# Fitting a minibinder to a BLUF protein

## The covered surface

The binder covers a largely hydrophobic surface, formed by several β-strands and the C-terminal helices of a Flavobacteriaceae BLUF (sensors of blue light using FAD) protein. All structures and outcomes here come from computation, and no affinity has been measured.

Target sequence: MKAICYISNFSKDLSKNDIDELINDVNKKNKIHDVTGLLIIKNKHFFQILEGEEEKVDELYEKIKVDSRHTGVIRLLDTKIEGRIFKDYNSGKFDVFQRFTSMKKLYLYFNWIKNADYLPADELIKLTTNFLNNNK

Starting binder, 89 residues: PESELAKAVRKAGEAVIDYYLGGKPFNVKFPPKSEDQLIAGLFFLLLAINLGYKAKNASPEEREEYVQGIRTLADFFAELLNDIEKAEQ

Co-folded model of the target and the binder:
């Protein structure tokens, strides 16, 4: 099983109708392909997490890269996973973020980033500790 | 107007770039007041650190793409934090 996370920009201004159609299309296609995750649309960006069978996720990601509705696709994460974090596929705006994120999911994503890129754990802990710690 | 947490995310994006490519210490504070704020800020930072590490080890052409990725992430999460704070009012 694999997870891919990416961010991208709108290729041009998309209407509210265009965005609603995109959300509906993505939800239907990912459900048929047994892909779970989320899509968040904010400030003319697409932010998406895809989880599923490696071949299916890779195939879907290749189609996403050439989709005309966005440009500047940047792959943030591409790693093997031992199990899914999301039960279903969910897309939308701000309210999707609030309903489908939690500290438990964040800890699992932390492990994915650490394992995928061999980032030293002590360095990651150092930077995150500085960021969250208000000096005494 | 942009929130202090959104400003912190933008500063952190540049600080990650400076840390991995400039050899400068990372010192940006993000004081969340809610679980949603904490999740957004920490998720941003984890992704940005990953890109910064990749940028350090990349060719000059690939490096610029990773740098732009960090800035795009900062834009996205800064705006998401503005929405989180507005919704919590």

The binder's first helix and the following loop lie against target Glu123, Leu127 and Phe131. Its second helix runs along the target's helices and reaches Phe47 and Leu76 on the strands. Its third helix crosses target Ile7, Lys42 and His45. Each mutant is made from, and compared with, the best design so far, and mutations always refer to the binder.

## The second helix

The first mutant, Leu47Met, replaces a leucine that rests on target Phe47 and Leu76. The change is predicted to be neutral and is not kept. Methionine holds on to Phe47 but loses Leu76, so a flexible nonpolar chain of similar size seems an adequate substitute.

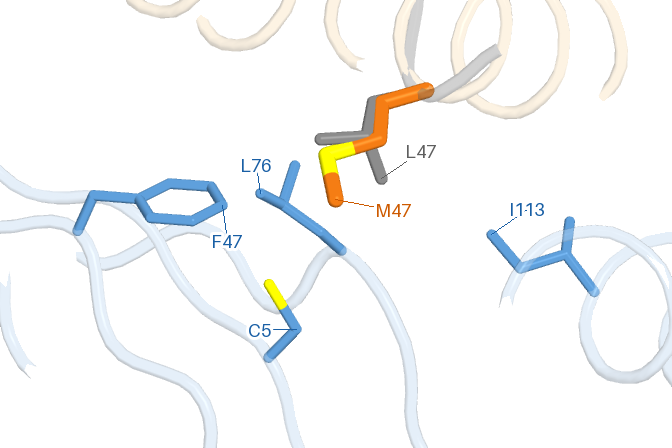
Leu47Met beside target Phe47 and Leu76, with the old side chain in gray, the new one in orange and target residues in blue. Only one of the repeated predictions is pictured each time, with dashes for its possible hydrogen bonds; a bond that most other predictions lack is treated as absent in the text.

Ile49Ala shortens a side chain that lies against target Leu119, Leu124 and Leu127. This mutant is expected to be a stronger binder, and it becomes the best design so far. Alanine only grazes Leu119 and Leu127, but binder Leu45 now reaches target Leu127, Leu46 reaches target Ile113, and Lys29 meets target Asn133. Binder Ile39 and Asn50 lose contacts with target Thr101 and Ile113, respectively. Removing a branched side chain may let the helix settle differently. The mutants that follow carry Ala49.

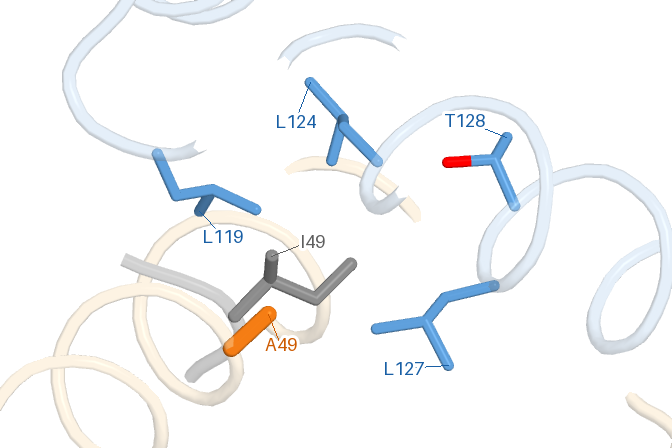
Ile49Ala with target Leu119, Leu124, Leu127 and Thr128.

Leu38Ala trims a leucine that now touches only target Leu132. Predicted binding is essentially unchanged, and leucine stays. Alanine makes no lasting contact, while binder Leu42 gains one with target Thr128, which may offset the loss.

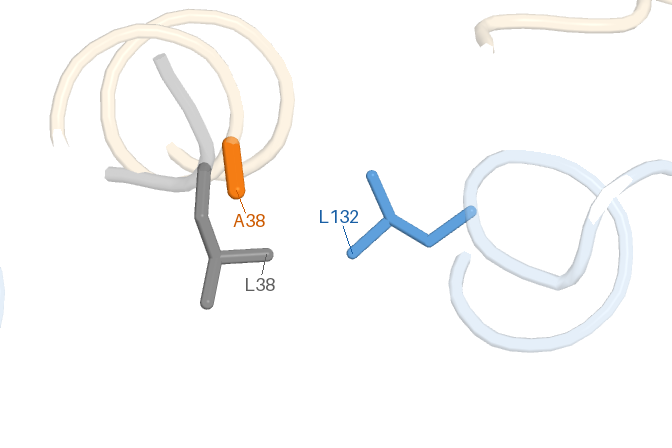
Leu38Ala next to target Leu132.

## The third helix

Leu80Tyr puts a phenol ring in place of a leucine that, in the current model, just brushes target Lys42. The mutation is predicted to be strongly deleterious. Tyrosine reaches target Met103, but binder Asp83 stops packing against target Lys42. The larger ring may disturb the seating of this helix.

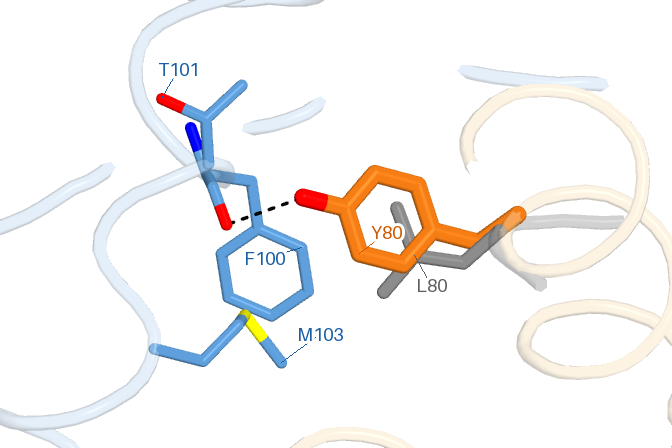
Leu80Tyr with target Phe100, Thr101 and Met103.

Binder Asp83 lies against target Lys42 and forms a salt bridge with it. Asp83Phe, which exchanges that charge for an aromatic ring, is expected to be a weaker binder. The ring finds target Phe94 and Gln98 instead of the lysine, and these contacts apparently do not repay the lost ion pair.

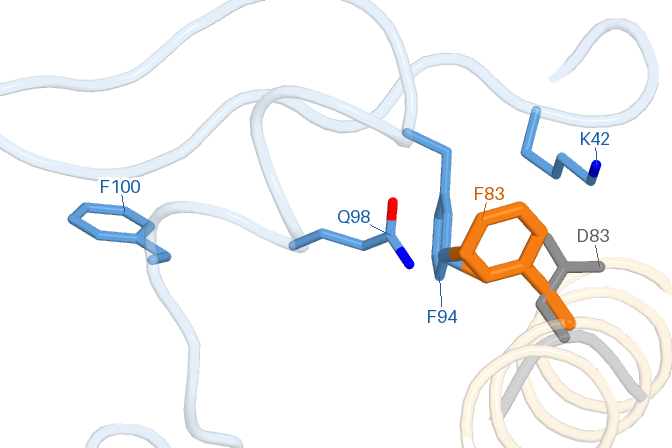
Asp83Phe with target Lys42, Phe94, Gln98 and Phe100.

Phe76Glu replaces a ring nestled among target Ile7, Ile40, Lys42, His45 and Phe47. The predicted effect is severely deleterious, and the binder can no longer be placed reliably. Although a lysine is nearby, glutamate probably cannot replace the ring's broad nonpolar packing, and burying a charge is costly.

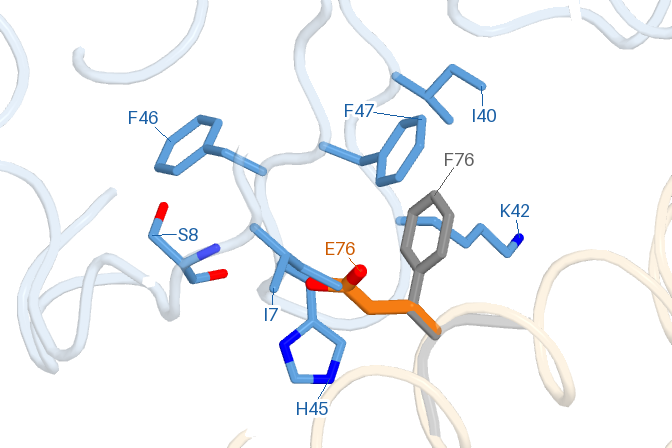
Phe76Glu laid onto the earlier design's pose, with target Ile7, Ile40, Lys42, His45 and Phe47.

## Near Pro120, Lys42 and Asn130 of the target

At the end of the second helix, Tyr53His alters a ring that covers target Leu119 and Pro120. It is predicted to be neutral, so tyrosine remains. Histidine keeps both partners, suggesting that a smaller ring suffices and that the tyrosine hydroxyl adds little.

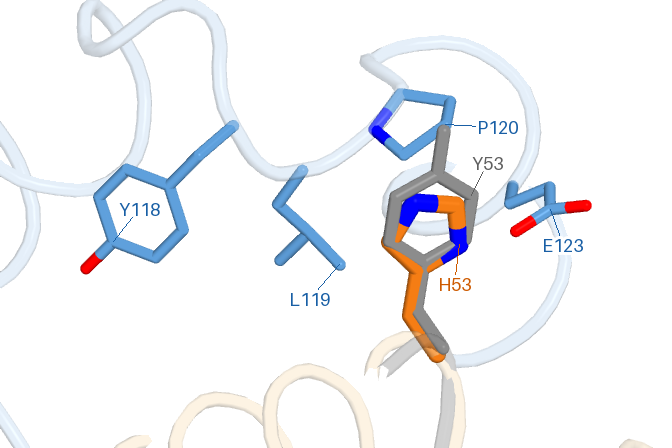
Tyr53His with target Tyr118, Leu119, Pro120 and Glu123.

Leu80Ser returns to the leucine that brushes target Lys42, this time with a small polar residue. A weaker binder is expected. Serine touches the lysine just as faintly, so its direct contacts do not explain the decline. Since tyrosine also fares poorly, a medium-sized aliphatic chain may best fill this space or support the helix.

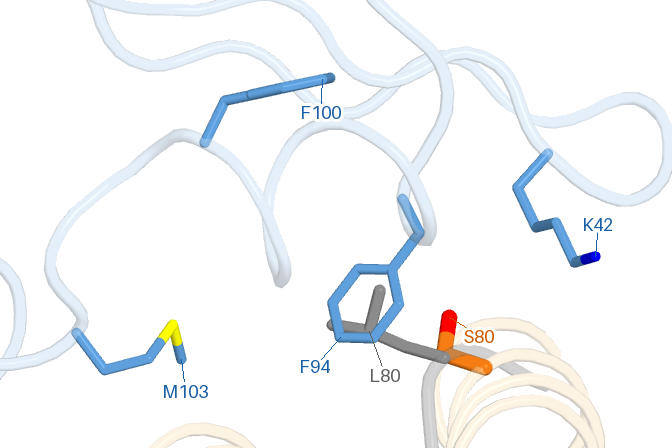
Leu80Ser with target Lys42, Phe94, Phe100 and Met103.

Glu79Asp shortens an acidic side chain lying against target Lys42 and Asn43. The prediction shows no real change, and glutamate is retained. Aspartate keeps both contacts and adds a hydrogen bond to Asn43, while binder Asp75 loses one to target His45. The gain and loss may cancel.

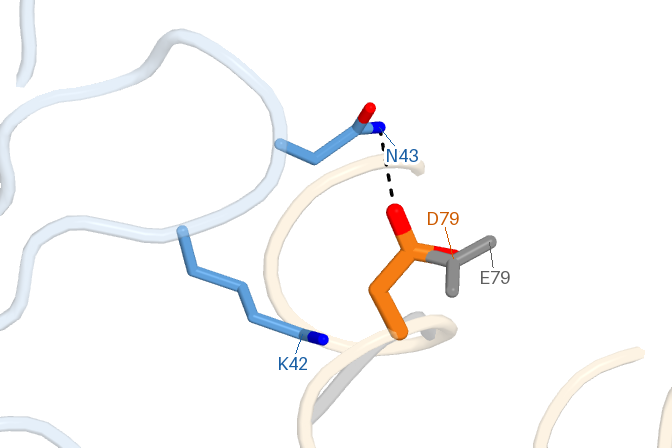
Glu79Asp beside target Lys42 and Asn43.

In the loop after the first helix, Asn27Tyr enlarges a residue that only skims target Asn130. This mutation is predicted to be neutral and is set aside. The tyrosine finds no steady partner, as might be expected at the fringe of an interface.

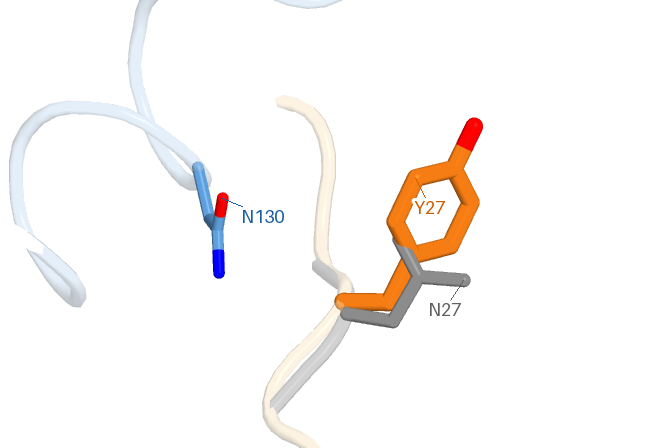
Asn27Tyr near target Asn130.

## Near Phe47, Phe131 and Ile7 of the target

Leu47Lys introduces a positive charge where leucine meets target Phe47 and Leu76. The mutant is expected to be a far weaker binder, and its position on the target becomes uncertain. Methionine is tolerated here and is similarly long and flexible, so the likely problem is a charged amine against a nonpolar patch.

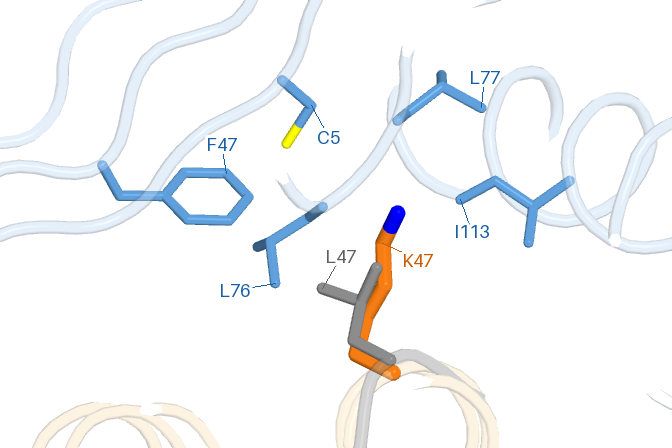
Leu47Lys with target Cys5, Phe47, Leu76, Leu77 and Ile113.

Gly41Leu adds a side chain in the second helix, where glycine makes only glancing contact with target Phe131. Its predicted effect is neutral, and it is not carried forward. Leucine gains no consistent contact. Binder Ala12 and Phe26 lose their hold on Phe131, and binder Lys29 loses a hydrogen bond to the backbone of target Asn130, yet these losses carry no clear penalty.

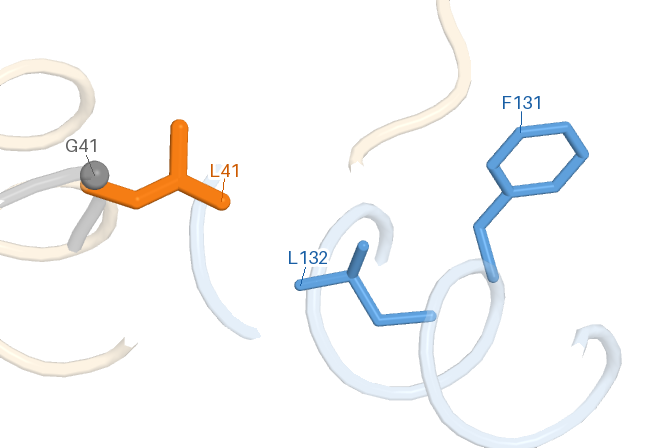
Gly41Leu with target Phe131 and Leu132.

In the third helix, Thr72Leu replaces a threonine that leans on target Ile7. The mutant is expected to bind about as well as the best design so far, which stays in place. Leucine keeps Ile7 and extends to target Asn9. There seems to be room for a larger residue, but little reward for supplying one.

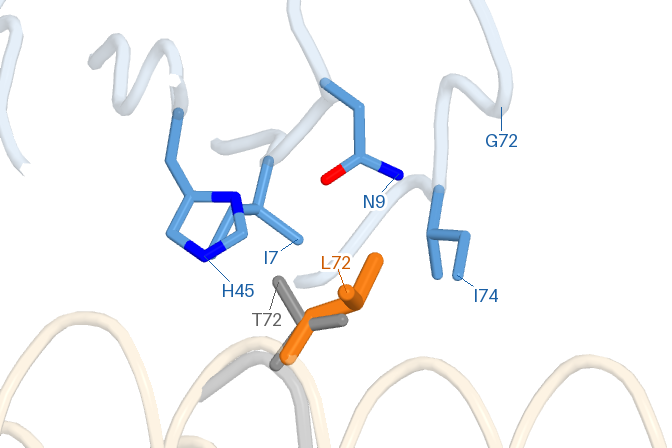
Thr72Leu with target Ile7, Asn9, His45 and Ile74.

## Side chains along the second and third helices

Asp83Glu keeps the negative charge that pairs with target Lys42 and lengthens the side chain by one methylene group. The mutation is predicted to be deleterious. Glutamate still touches the lysine but forms no salt bridge. Charge alone appears insufficient, because the carboxylate must also sit at the right distance and angle.

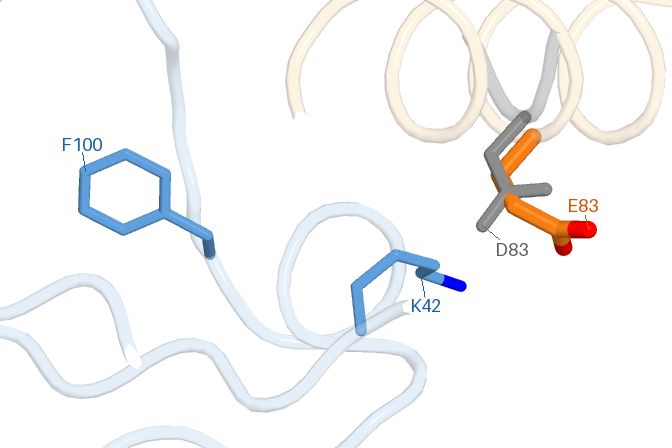
Asp83Glu with target Lys42 and Phe100.

Phe76Ala removes the ring from its pocket among target Ile7, Ile40, Lys42, His45 and Phe47. A much weaker binder is expected, and no dependable arrangement of the complex emerges. Alanine is uncharged and favors helices, so this result points to the lost ring itself, a loss that glutamate shares.

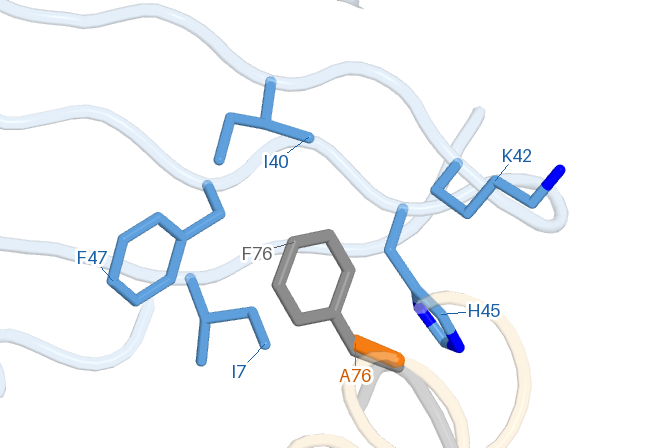
Phe76Ala superimposed on the earlier design's pose, with target Ile7, Ile40, Lys42, His45 and Phe47.

Asp83Met offers target Lys42 a flexible, uncharged neighbor in place of its salt-bridge partner. This change is predicted to be deleterious. Methionine lies against Lys42 and target Phe94 but cannot form an ion pair. Phenylalanine, glutamate and methionine all lose the bridge, which makes it the likeliest common cause.

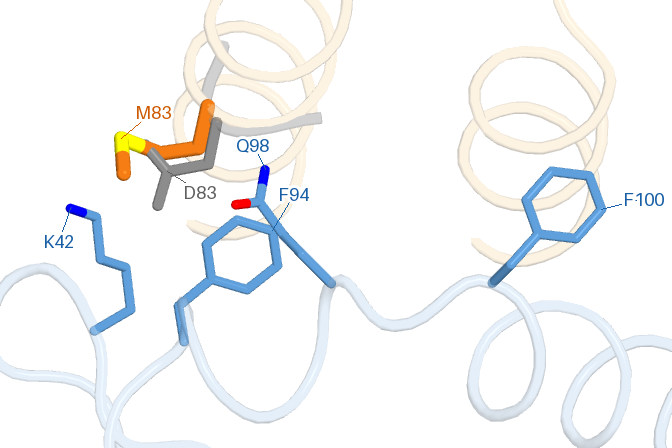
Asp83Met with target Lys42, Phe94, Gln98 and Phe100.

Phe44Val shrinks a second-helix residue that has no steady contact with the target. The mutant is expected to be a weaker binder. Valine makes no contact either, but binder Ala12 and Phe26 let go of target Phe131, and binder Tyr19 gains hydrogen bonds to target Glu123 and Lys126. Phe44 may support the binder's own fold. Gly41Leu loses the same Phe131 contacts without penalty, so those losses alone do not explain the result.

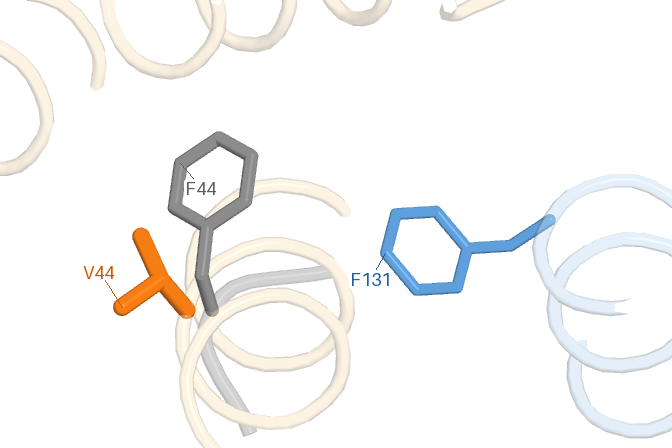
Phe44Val near target Phe131.

Ile84Val removes one carbon from a third-helix residue that, in the best design so far, has no lasting target contact. The mutation is predicted to be beneficial and is kept alongside Ala49. Valine nestles against target Thr101 and Met103, while binder Leu42 gains target Thr128 and Leu51 gains target Ile74. Binder Asp83 packs less against target Lys42 but keeps its salt bridge. The shorter side chain may let the end of the helix fit more closely against the target.

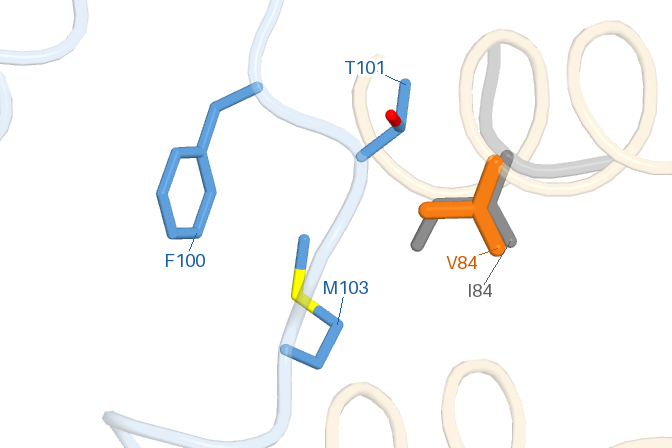
Ile84Val with target Phe100, Thr101 and Met103.

On this new background, Phe76Arg places a long, positively charged side chain where the ring contacts target Ile7, Ile40, Lys42, His45 and Phe47. It is predicted to be highly deleterious, leaving the binding mode unresolved. Like glutamate and alanine, arginine probably fails to reproduce the ring's nonpolar fit, and its charge may also be unwelcome beside Lys42.

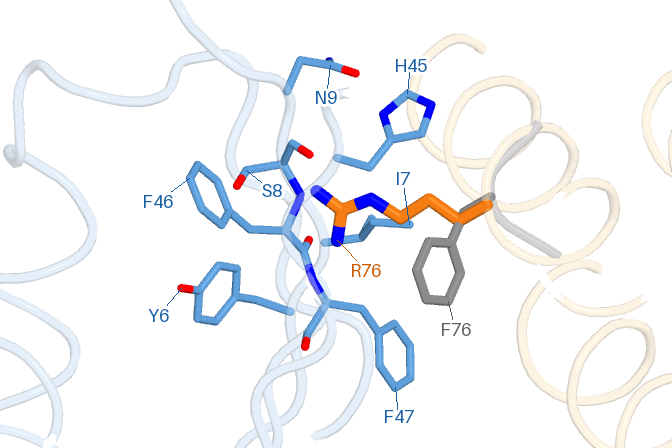
Phe76Arg overlaid on the earlier design's pose, with target Ile7, Asn9, His45 and Phe47.

## The resulting complex

The best design overall is Ile49Ala/Ile84Val. It is expected to be a much stronger binder than the starting design, and its interface is modelled with confidence.

Final binder: PESELAKAVRKAGEAVIDYYLGGKPFNVKFPPKSEDQLIAGLFFLLLAANLGYKAKNASPEEREEYVQGIRTLADFFAELLNDVEKAEQ

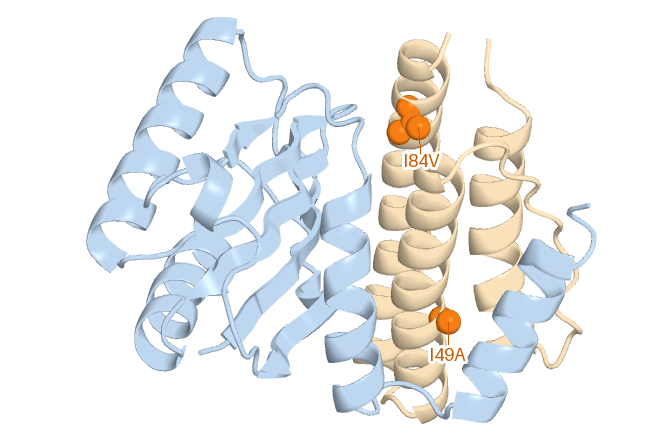
The final complex, with the target in pale blue, the binder in pale orange and the side chains that differ from the start as orange spheres.

## What this target wants from a binder

On the target's strands, the predictions favor phenylalanine at binder position 76, filling the pocket around target Ile7, Ile40 and Phe47, and a nonpolar leucine or methionine at position 47. Next to these, they favor aspartate at 83, whose length suits a salt bridge to target Lys42, and leucine at 80, which in the final model lies against target Phe100 and Met103.

Against the target's helices and nearby loops, the predictions prefer smaller nonpolar residues to isoleucine at two binder positions: alanine at 49 and valine at 84. Binder Phe43, Leu42, Leu45 and Leu46 supply much of the surrounding hydrophobic packing, and Tyr19 and Tyr20 hydrogen-bond to target Glu123, although no mutant tests these residues. Binder positions 27, 38, 41, 53, 72 and 79 each tolerate the one substitution tried, with no predicted gain.

The predictions argue against removing the binder's ring at 76, placing a charge at 47, replacing Asp83 even with glutamate, or putting tyrosine or serine at 80. They also favor keeping Phe44, even though it has no steady contact with the target.